Engineer: Start with the chemistry. What does this site ask of a binder?

Analyst: The target is a DUF1330 domain-containing protein from bacteria, and the site is mostly greasy: helical methionine, valine, alanine and phenylalanine, beside a proline-rich loop. Scattered glutamines and histidines want polar partners. A binder must cover the apolar surface without stranding those groups. Everything here, structures and outcomes alike, comes from computation; no laboratory measurement stands behind it.

Engineer: These are the sequences. The binder is a nanobody, numbered straight along its chain.
Target: MPKAVPAPMSLMKSPAPASRERGARGAETQQTPRRKPMPAYVVAMMSIHDPLTYREYTDRTPSTVKKYGGKFLTRGEPVTTVEGEEYKDRMVILQFPSMAQVQAWFADPAYQEAMAFRHAASTMQLLVVQEGGANTEDPNPNL
Starting binder: QVQLQESGGGLVQPGGSLRLSCAASGTVSRFFLIGWYRQAPGKERELVASINISDDTTYAESVEGRFTISRDNVKNTLYLQMNSLKPEDTAMYYCRDWVRDSWGQGTQVTVSS

A model of the two together, with the target as the first chain:
């Protein structure tokens, strides 16, 4: 049985759902709709040296990802290198509704338990989070 | 490879203050999620405070209003300012980087008259 990591922090808060009273028809005279948070994309690139242990990670992650509204955009499909040095290892891309949800996911106790298997079975080459939105509609995006 | 090193613990009287530091060494760009835990003798390790990359903070109810977590992104150093210390705050204090699953070795805080 893998050693449990120290108890995950349950104090990191997800963004609260909007808790407006839904049944009150009313006199909201000044509220504009809130802007939605930008989506956040997680890109992970790693090599796996213990596939059996890594499977413990992959068996556990889908439910943790879904809990925070995330989804896999890719999940280790073969990579075709079009330019540059050939990439031969695993790549996973996830999308979450916001940076706050990614942060809550990393703090989640079930994900923390899963992550110990990934740390034991693989070497992370790159793990980054990018928020989208600011440049995607801009005809002259910042470089 | 990130190594975390706590400092700033010690013996202090009730009502006193201490400031803990957690310095990161190695190749570190920024902390995505980092914080402080403590463990008193015979008790379970408990979360004290955390701060994320957006500077959102959380605090255990027992320390809210007395402790302040902060960080210096230039020095890659995490701080815990502890005011109005009580005997119940006596514990070994650890910093933790959640993403890298890294822990420091701890610094002892003892509040005793």
């Amino acid at each position: 049985m893998p050693k449990a990591v120290p108890a995950p922090m349950s104090l990191m808060k997800s963004p609260a759902p909007a808790s407006r009273e839904r049944g009150a028809r009313g006199a909201e005279t000044q509220q504009t709709p809130r802007r939605k948070p930008m989506p956040a994309y997680v890109v992970a690139m790693m090599s796996i040296h213990d596939p059996l242990t890594y499977r413990e990670y992959t068996d556990r992650t889908p439910s943790t990802v879904k809990k925070y509204g995330g989804k896999f955009l890719t999940r280790g499909e073969p990579v075709t290198t079009v330019e540059g040095e050939e990439y031969k290892d695993r790549m996973v891309i996830l999308q979450f509704p916001s940076m706050a949800q990614v942060q809550a996911w990393f703090a989640d106790p079930a994900y923390q338990e899963a992550m110990a298997f990934r740390h034991a079975a693989s070497t992370m080459q790159l793990l980054v989070v990018q928020e989208g939105g600011a440049n995607t509609e801009d005809p002259n995006p910042n470089l | 490879q990130v190594q975390l090193q706590e400092s700033g613990g010690g013996l202090v009287q009730p009502g006193g203050s201490l400031r803990l530091s957690c310095a990161a060494s190695g190749t570190v760009s920024r902390f995505f999620l980092i914080g402080w835990y403590r463990q008193a003798p015979g008790k379970e390790r408990e979360l004290v405070a955390s701060i994320n990359i957006s500077d959102d903070t959380t605090y255990a109810e027992s320390v809210e209003g007395r402790f302040t977590i902060s960080r210096d992104n230039v020095k890659n150093t995490l701080y815990l300012q502890m005011n109005s210390l009580k005997p119940e705050d006596t514990a070994m204090y650890y910093c933790r980087d959640w993403v890298r699953d890294s822990w420091g070795q701890g610094t002892q805080v003892t509040v005793s008259s």

Engineer: First, F32Q in CDR1. The template's F32 lies against the target's M99, V102, Q103, F106 and V129. Is this substitution predicted to confer improved recognition?

Analyst: No, predicted recognition worsens by a large margin, and the template stands. The model finds no dependable placement for Q32, so there are no new contacts to read. A likely reason is that a polar amide replaces an aromatic ring on a largely apolar patch.

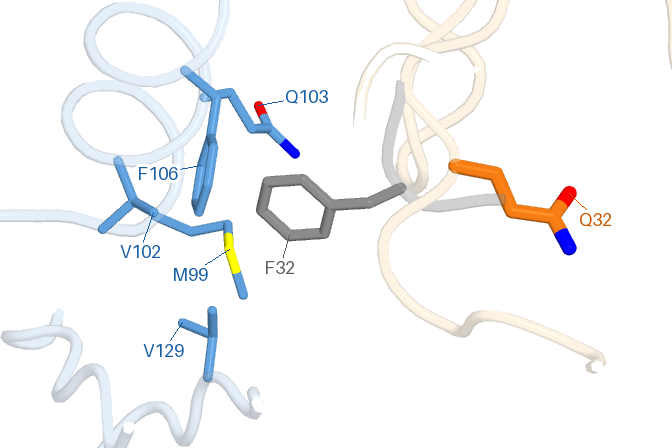
Close-up of F32Q laid onto the earlier design's pose, with the old side chain gray, the new one orange and the target's M99, V102, Q103, F106 and V129 blue. Here and below, any dashes link polar atoms that lie close in one sampled model; only those that persist from model to model count as bonds in the text.

Engineer: Next is L33G, also in CDR1. L33 sits against the target's M12 and A107. Would it be expected to help or hurt the interaction?

Analyst: Hurt, by prediction, so L33 stays. The variant's pose is too uncertain to show what replaces those contacts. Glycine has no side chain, so it probably leaves apolar surface uncovered.

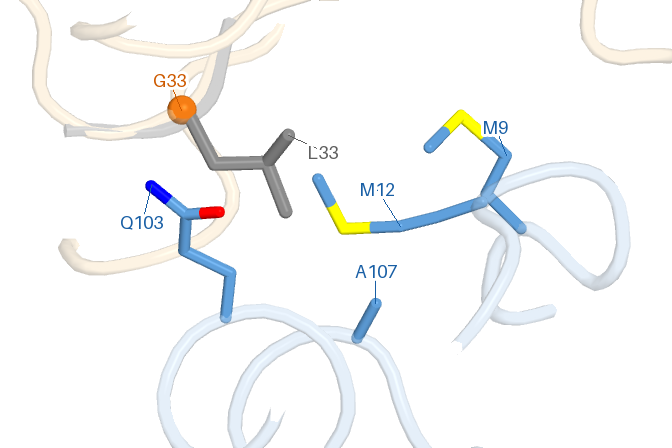
Close-up of L33G laid onto the earlier design's pose, with the target's M9, M12, Q103 and A107.

Engineer: Now CDR3, with R96F. R96 hydrogen-bonds to the target's Q112. Is the variant predicted to be an improvement on the running best?

Analyst: Yes, a predicted improvement, and R96F joins the template. F96 has only marginal contact with Q112, while the binder's I53 now reaches the target's M99. Perhaps an aromatic ring suits these mostly apolar surroundings better than a charge, though the contacts alone don't account for the gain.

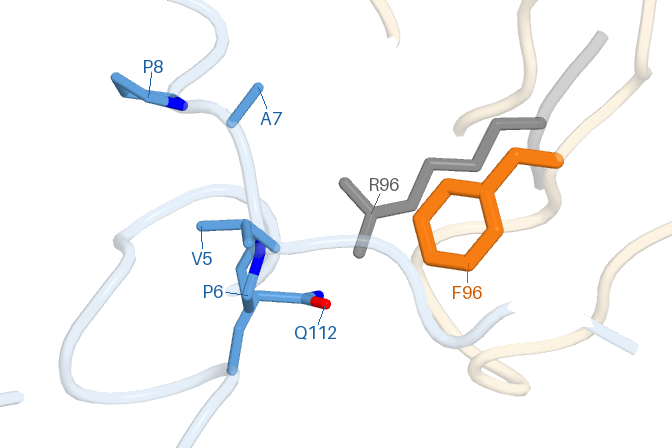
Close-up of R96F, with the target's V5, P6, A7, P8 and Q112.

Engineer: S50R, in CDR2. In the current template S50 has no steady contact with the target. Does the substitution confer improved predicted recognition?

Analyst: No, it is predicted to be far worse, and S50 remains. R50 has no reliable modelled position. A plausible reason is that a long, charged side chain replaces a small one beside the target's methionines and leucine.

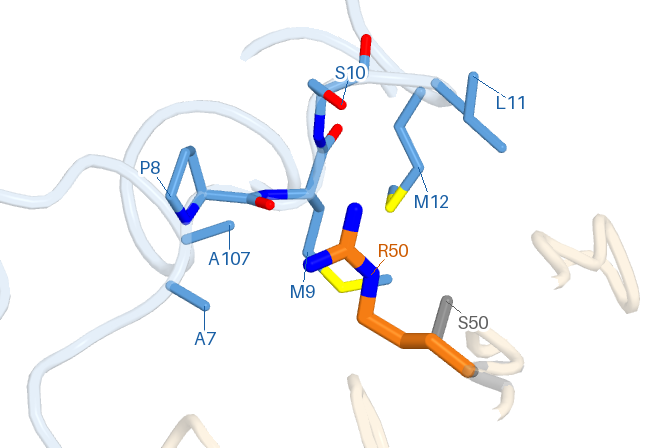
Close-up of S50R laid onto the earlier design's pose, with the target's A7, P8, M9, S10, L11, M12 and A107.

Engineer: Staying in CDR2, N52W. N52 both hydrogen-bonds to the target's Q103 and rests against it. Help or hurt, by prediction?

Analyst: Hurt; the template is unchanged. W52 lies against the target's L11, Q103 and A107, but its hydrogen bond to Q103 is gone. The pose shifts: V99's backbone gains a hydrogen bond to the target's H119, while I53 loses M99 and W98's backbone loses its hydrogen bond to Q112. The added apolar contact probably doesn't repay the lost polar ones.

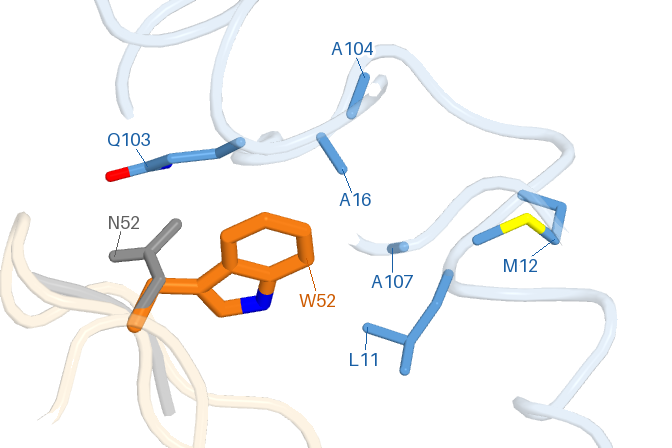
Close-up of N52W, with the target's L11, M12, A16, Q103, A104 and A107.

Engineer: Then N52H at the same position, giving up the same asparagine contacts with Q103. Is this variant predicted to beat the running best?

Analyst: No, a large step backward in the predictions, so N52 is kept. No trustworthy pose emerges, and the contacts can't explain the result. Histidine can also hydrogen-bond, so polarity alone is apparently not enough here; its ring differs from asparagine's compact amide in size and shape.

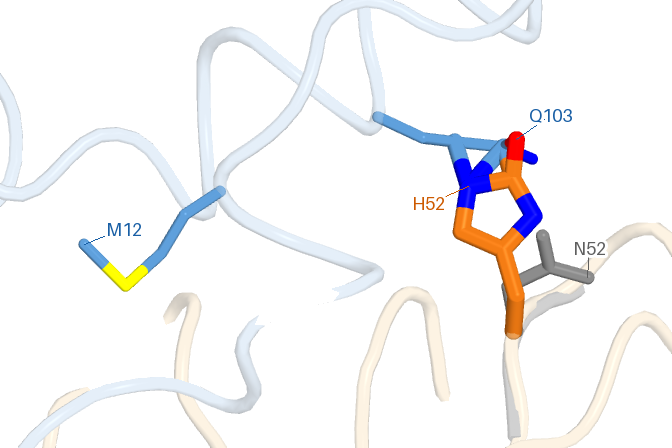
Close-up of N52H, with the target's M12 and Q103.

Engineer: A double variant: N52Y + V99S. N52 holds Q103 as before, and V99, in CDR3, sits against the target's F106. Does the pair confer improved predicted recognition?

Analyst: No, predicted recognition worsens, and neither substitution is carried forward. Y52 rests on Q103 and A107 without the old hydrogen bond. S99 still meets F106, and its backbone hydrogen-bonds to H119. In the shifted pose, L33 reaches F106, S54 hydrogen-bonds to Q103 and W103 meets V5, but F32 loses V102, I53 loses M99 and W98's backbone loses Q112. The losses may outweigh the gains; the pair can't say which substitution is responsible.

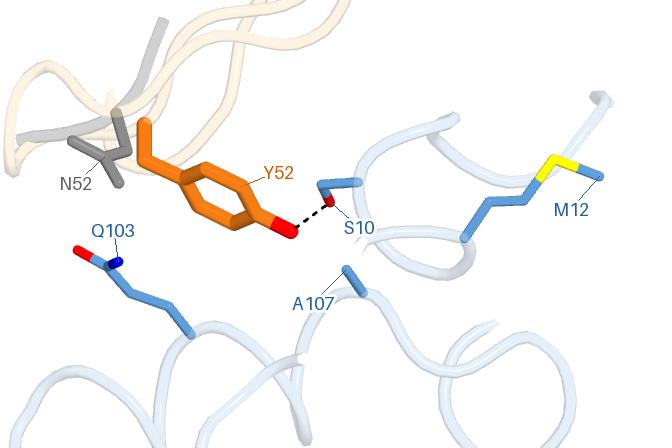
Close-up of N52Y from the N52Y + V99S variant, with the target's S10, M12, Q103 and A107.

Engineer: Another pair, S54D + R100S. S54, in CDR2, only grazes the target's M99 and Q103; R100, in CDR3, only grazes H119. Would the pair be expected to help or hurt?

Analyst: Help, by prediction, and both substitutions enter the template. D54 forms a salt bridge with the target's R35, while S100 still makes only slight contact with H119. The pose shifts, V99's backbone gains a hydrogen bond to H119, and I53 loses M99. Opposite charges meeting at R35 may contribute, but the two substitutions are not separated.

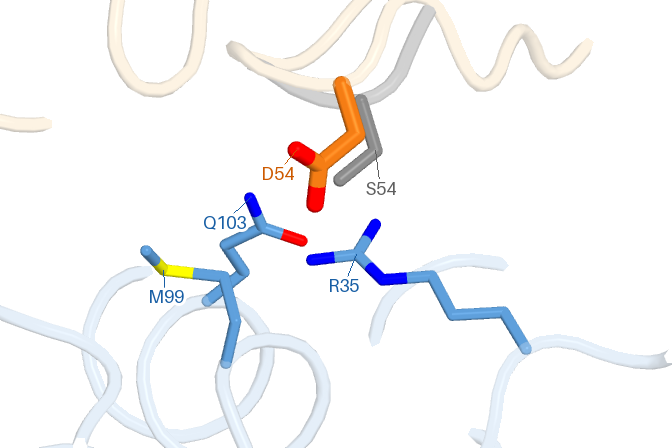
Close-up of S54D from the S54D + R100S variant, with the target's R35, M99 and Q103.

Engineer: V99H. In this template V99 lies against the target's F106, and its backbone hydrogen-bonds to H119. Is the variant predicted to be an improvement?

Analyst: No, it is predicted to be much worse, and V99 stays. H99 has no dependable placement. A bulkier, more polar ring probably suits the place beside F106 less well than a compact apolar side chain.

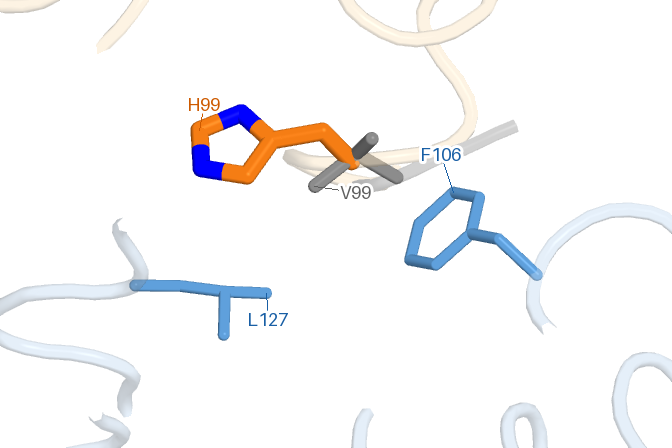
Close-up of V99H, with the target's F106 and L127.

Engineer: D101T, also in CDR3. D101 has only slight contact with the target's Q112, M115 and H119. Does it confer improved predicted recognition?

Analyst: Yes, predicted recognition improves, and D101T joins the template. T101 now rests firmly against H119 in a shifted pose. Threonine carries a methyl group and no charge, which may favor that closer contact.

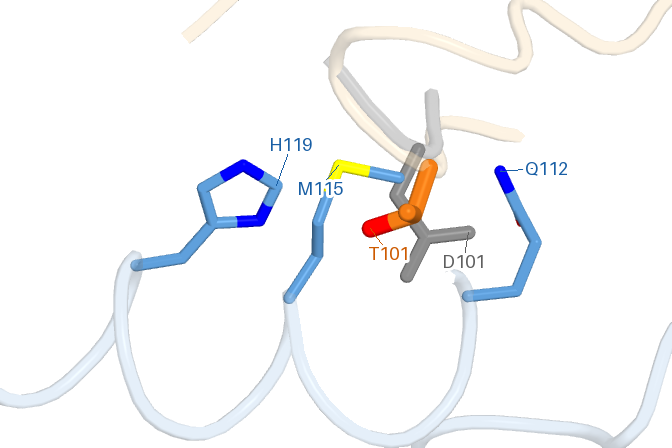
Close-up of D101T, with the target's Q112, M115 and H119.

Engineer: Back to CDR2 with N52T. N52 still hydrogen-bonds to Q103 and lies against it. Help or hurt, by prediction?

Analyst: Hurt, and badly; N52 is retained. The model offers no reliable pose for T52. Threonine keeps a hydroxyl but lacks the amide, which may be what Q103 needs opposite it.

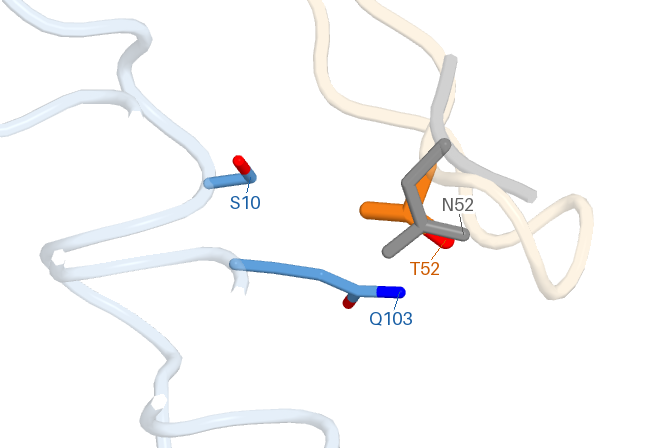
Close-up of N52T laid onto the earlier design's pose, with the target's S10 and Q103.

Engineer: L33I + V99A together. L33 touches the target's A107; V99 covers F106 and hydrogen-bonds to H119 through its backbone. Is the pair predicted to beat the running best?

Analyst: No, a large predicted step backward, and the template is unchanged. I33 moves onto Q103. A99 still touches F106 but loses the backbone hydrogen bond, while T101 gains one to H119. Alanine is smaller than valine and may cover less surface, but this pair doesn't divide the blame.

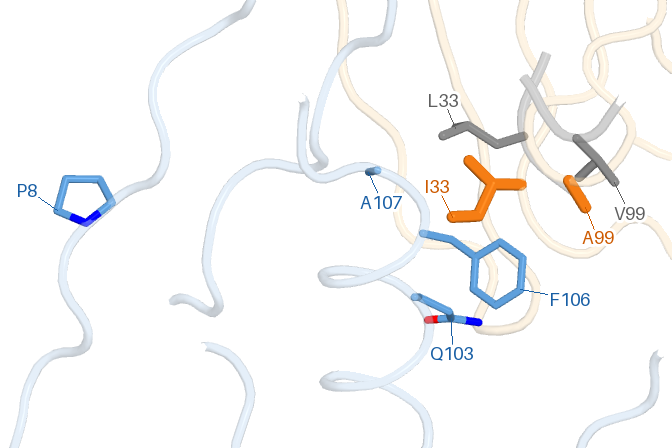
Close-up of L33I + V99A, with the target's P8, Q103, F106 and A107.

Engineer: F96R + W98F. F96 now sits against the target's V5. W98 covers P8, A107 and Q112, and its backbone hydrogen-bonds to Q112. Does the pair confer improved predicted recognition?

Analyst: No, predicted recognition worsens, so F96 and W98 stay. R96 hydrogen-bonds to Q112 again, and F98 keeps everything except P8. The pose shifts and L33 gains F106. Losing aromatic surface at both positions may cost more than the polar contact returns, though their shares are unknown.

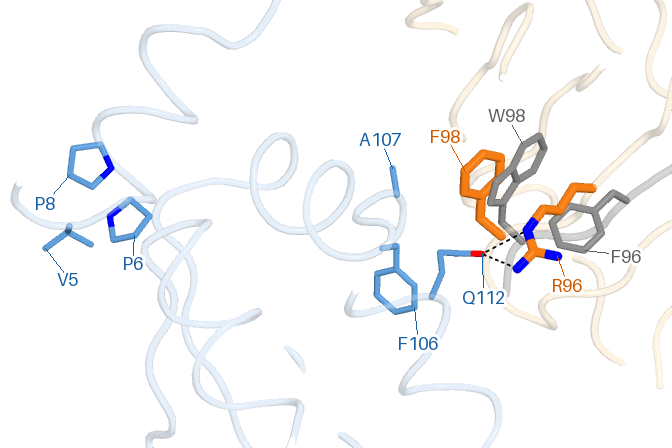
Close-up of F96R + W98F, with the target's V5, P6, P8, F106, A107 and Q112.

Engineer: L33I alone, with L33 again against A107. Would it be expected to help or hurt?

Analyst: Hurt, by a large predicted margin; L33 stays. This shows that L33I is damaging by itself, without clearing V99A. No firm pose is available. Isoleucine is equally greasy but branched differently, so side-chain shape probably matters here.

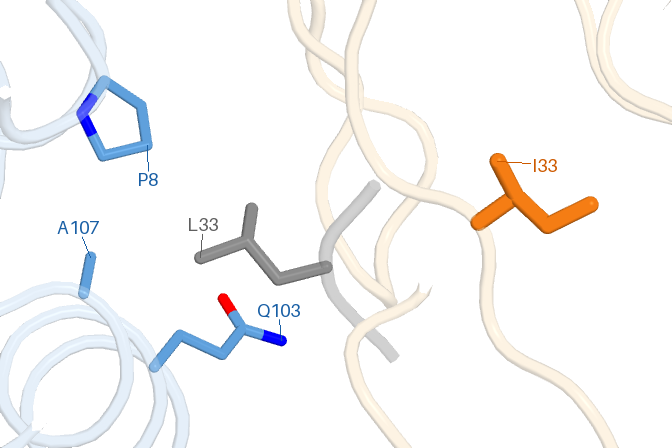
Close-up of L33I laid onto the earlier design's pose, with the target's P8, Q103 and A107.

Engineer: F32M. F32 still covers M99, V102, Q103, F106 and V129. Is the variant predicted to be an improvement on the running best?

Analyst: No, it is predicted to be far worse, and F32 is kept. M32 makes only faint contact with Q103, in a different pose. Methionine is apolar but has no aromatic ring, and that may be the missing feature.

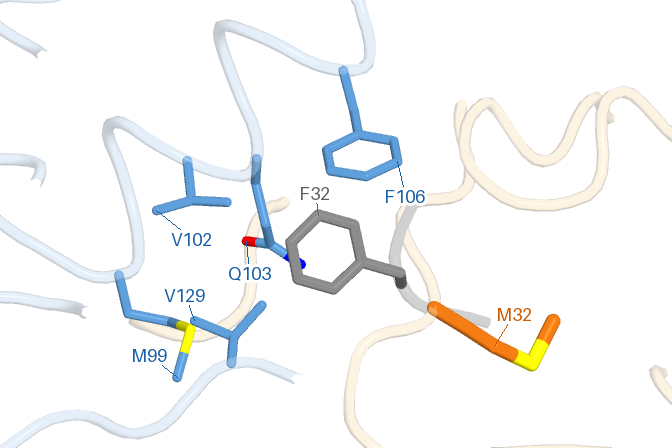
Close-up of F32M, with the target's M99, V102, Q103, F106 and V129.

Engineer: Which design is the overall best, then?

Analyst: The template carrying R96F, S54D, R100S and D101T. It is predicted to be far better than the start, with moderate confidence in its modelled interface. There, D54 hydrogen-bonds to Q103 rather than holding the salt bridge to R35.
Final binder: QVQLQESGGGLVQPGGSLRLSCAASGTVSRFFLIGWYRQAPGKERELVASINIDDDTTYAESVEGRFTISRDNVKNTLYLQMNSLKPEDTAMYYCFDWVSTSWGQGTQVTVSS

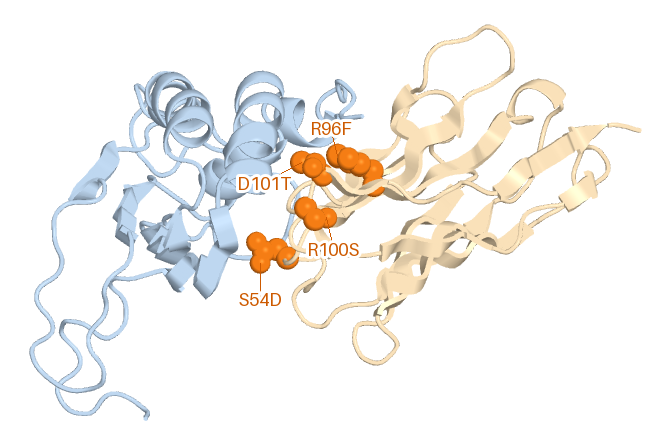
The whole final complex, with the target pale blue, the binder pale orange and the side chains that differ from the start shown as orange spheres.

Engineer: What does this target want from a binder?

Analyst: The predictions favor an aromatic ring at position 32, spread over M99, V102, Q103, F106 and V129; neither a polar nor a flexible apolar replacement serves. Position 33 favors leucine itself, since both glycine and isoleucine fail alone. Position 52 favors asparagine, paired with Q103: tryptophan, histidine and threonine each lose alone, and tyrosine loses in a pair.

In CDR3, phenylalanine is favored over arginine at 96, near V5, and threonine over aspartate at 101, against H119. Valine suits 99, beside F106. Histidine fails there alone, while serine and alanine were tried only in losing pairs. Tryptophan at 98 looks worth keeping, on the weaker evidence of one double variant.

Aspartate at 54 may help by meeting R35 or Q103, but it arrived with serine at 100, so the credit stays shared. Avoid a long, charged side chain at 50, and don't trade the fitted apolar contacts or N52's amide for bulk or polarity alone.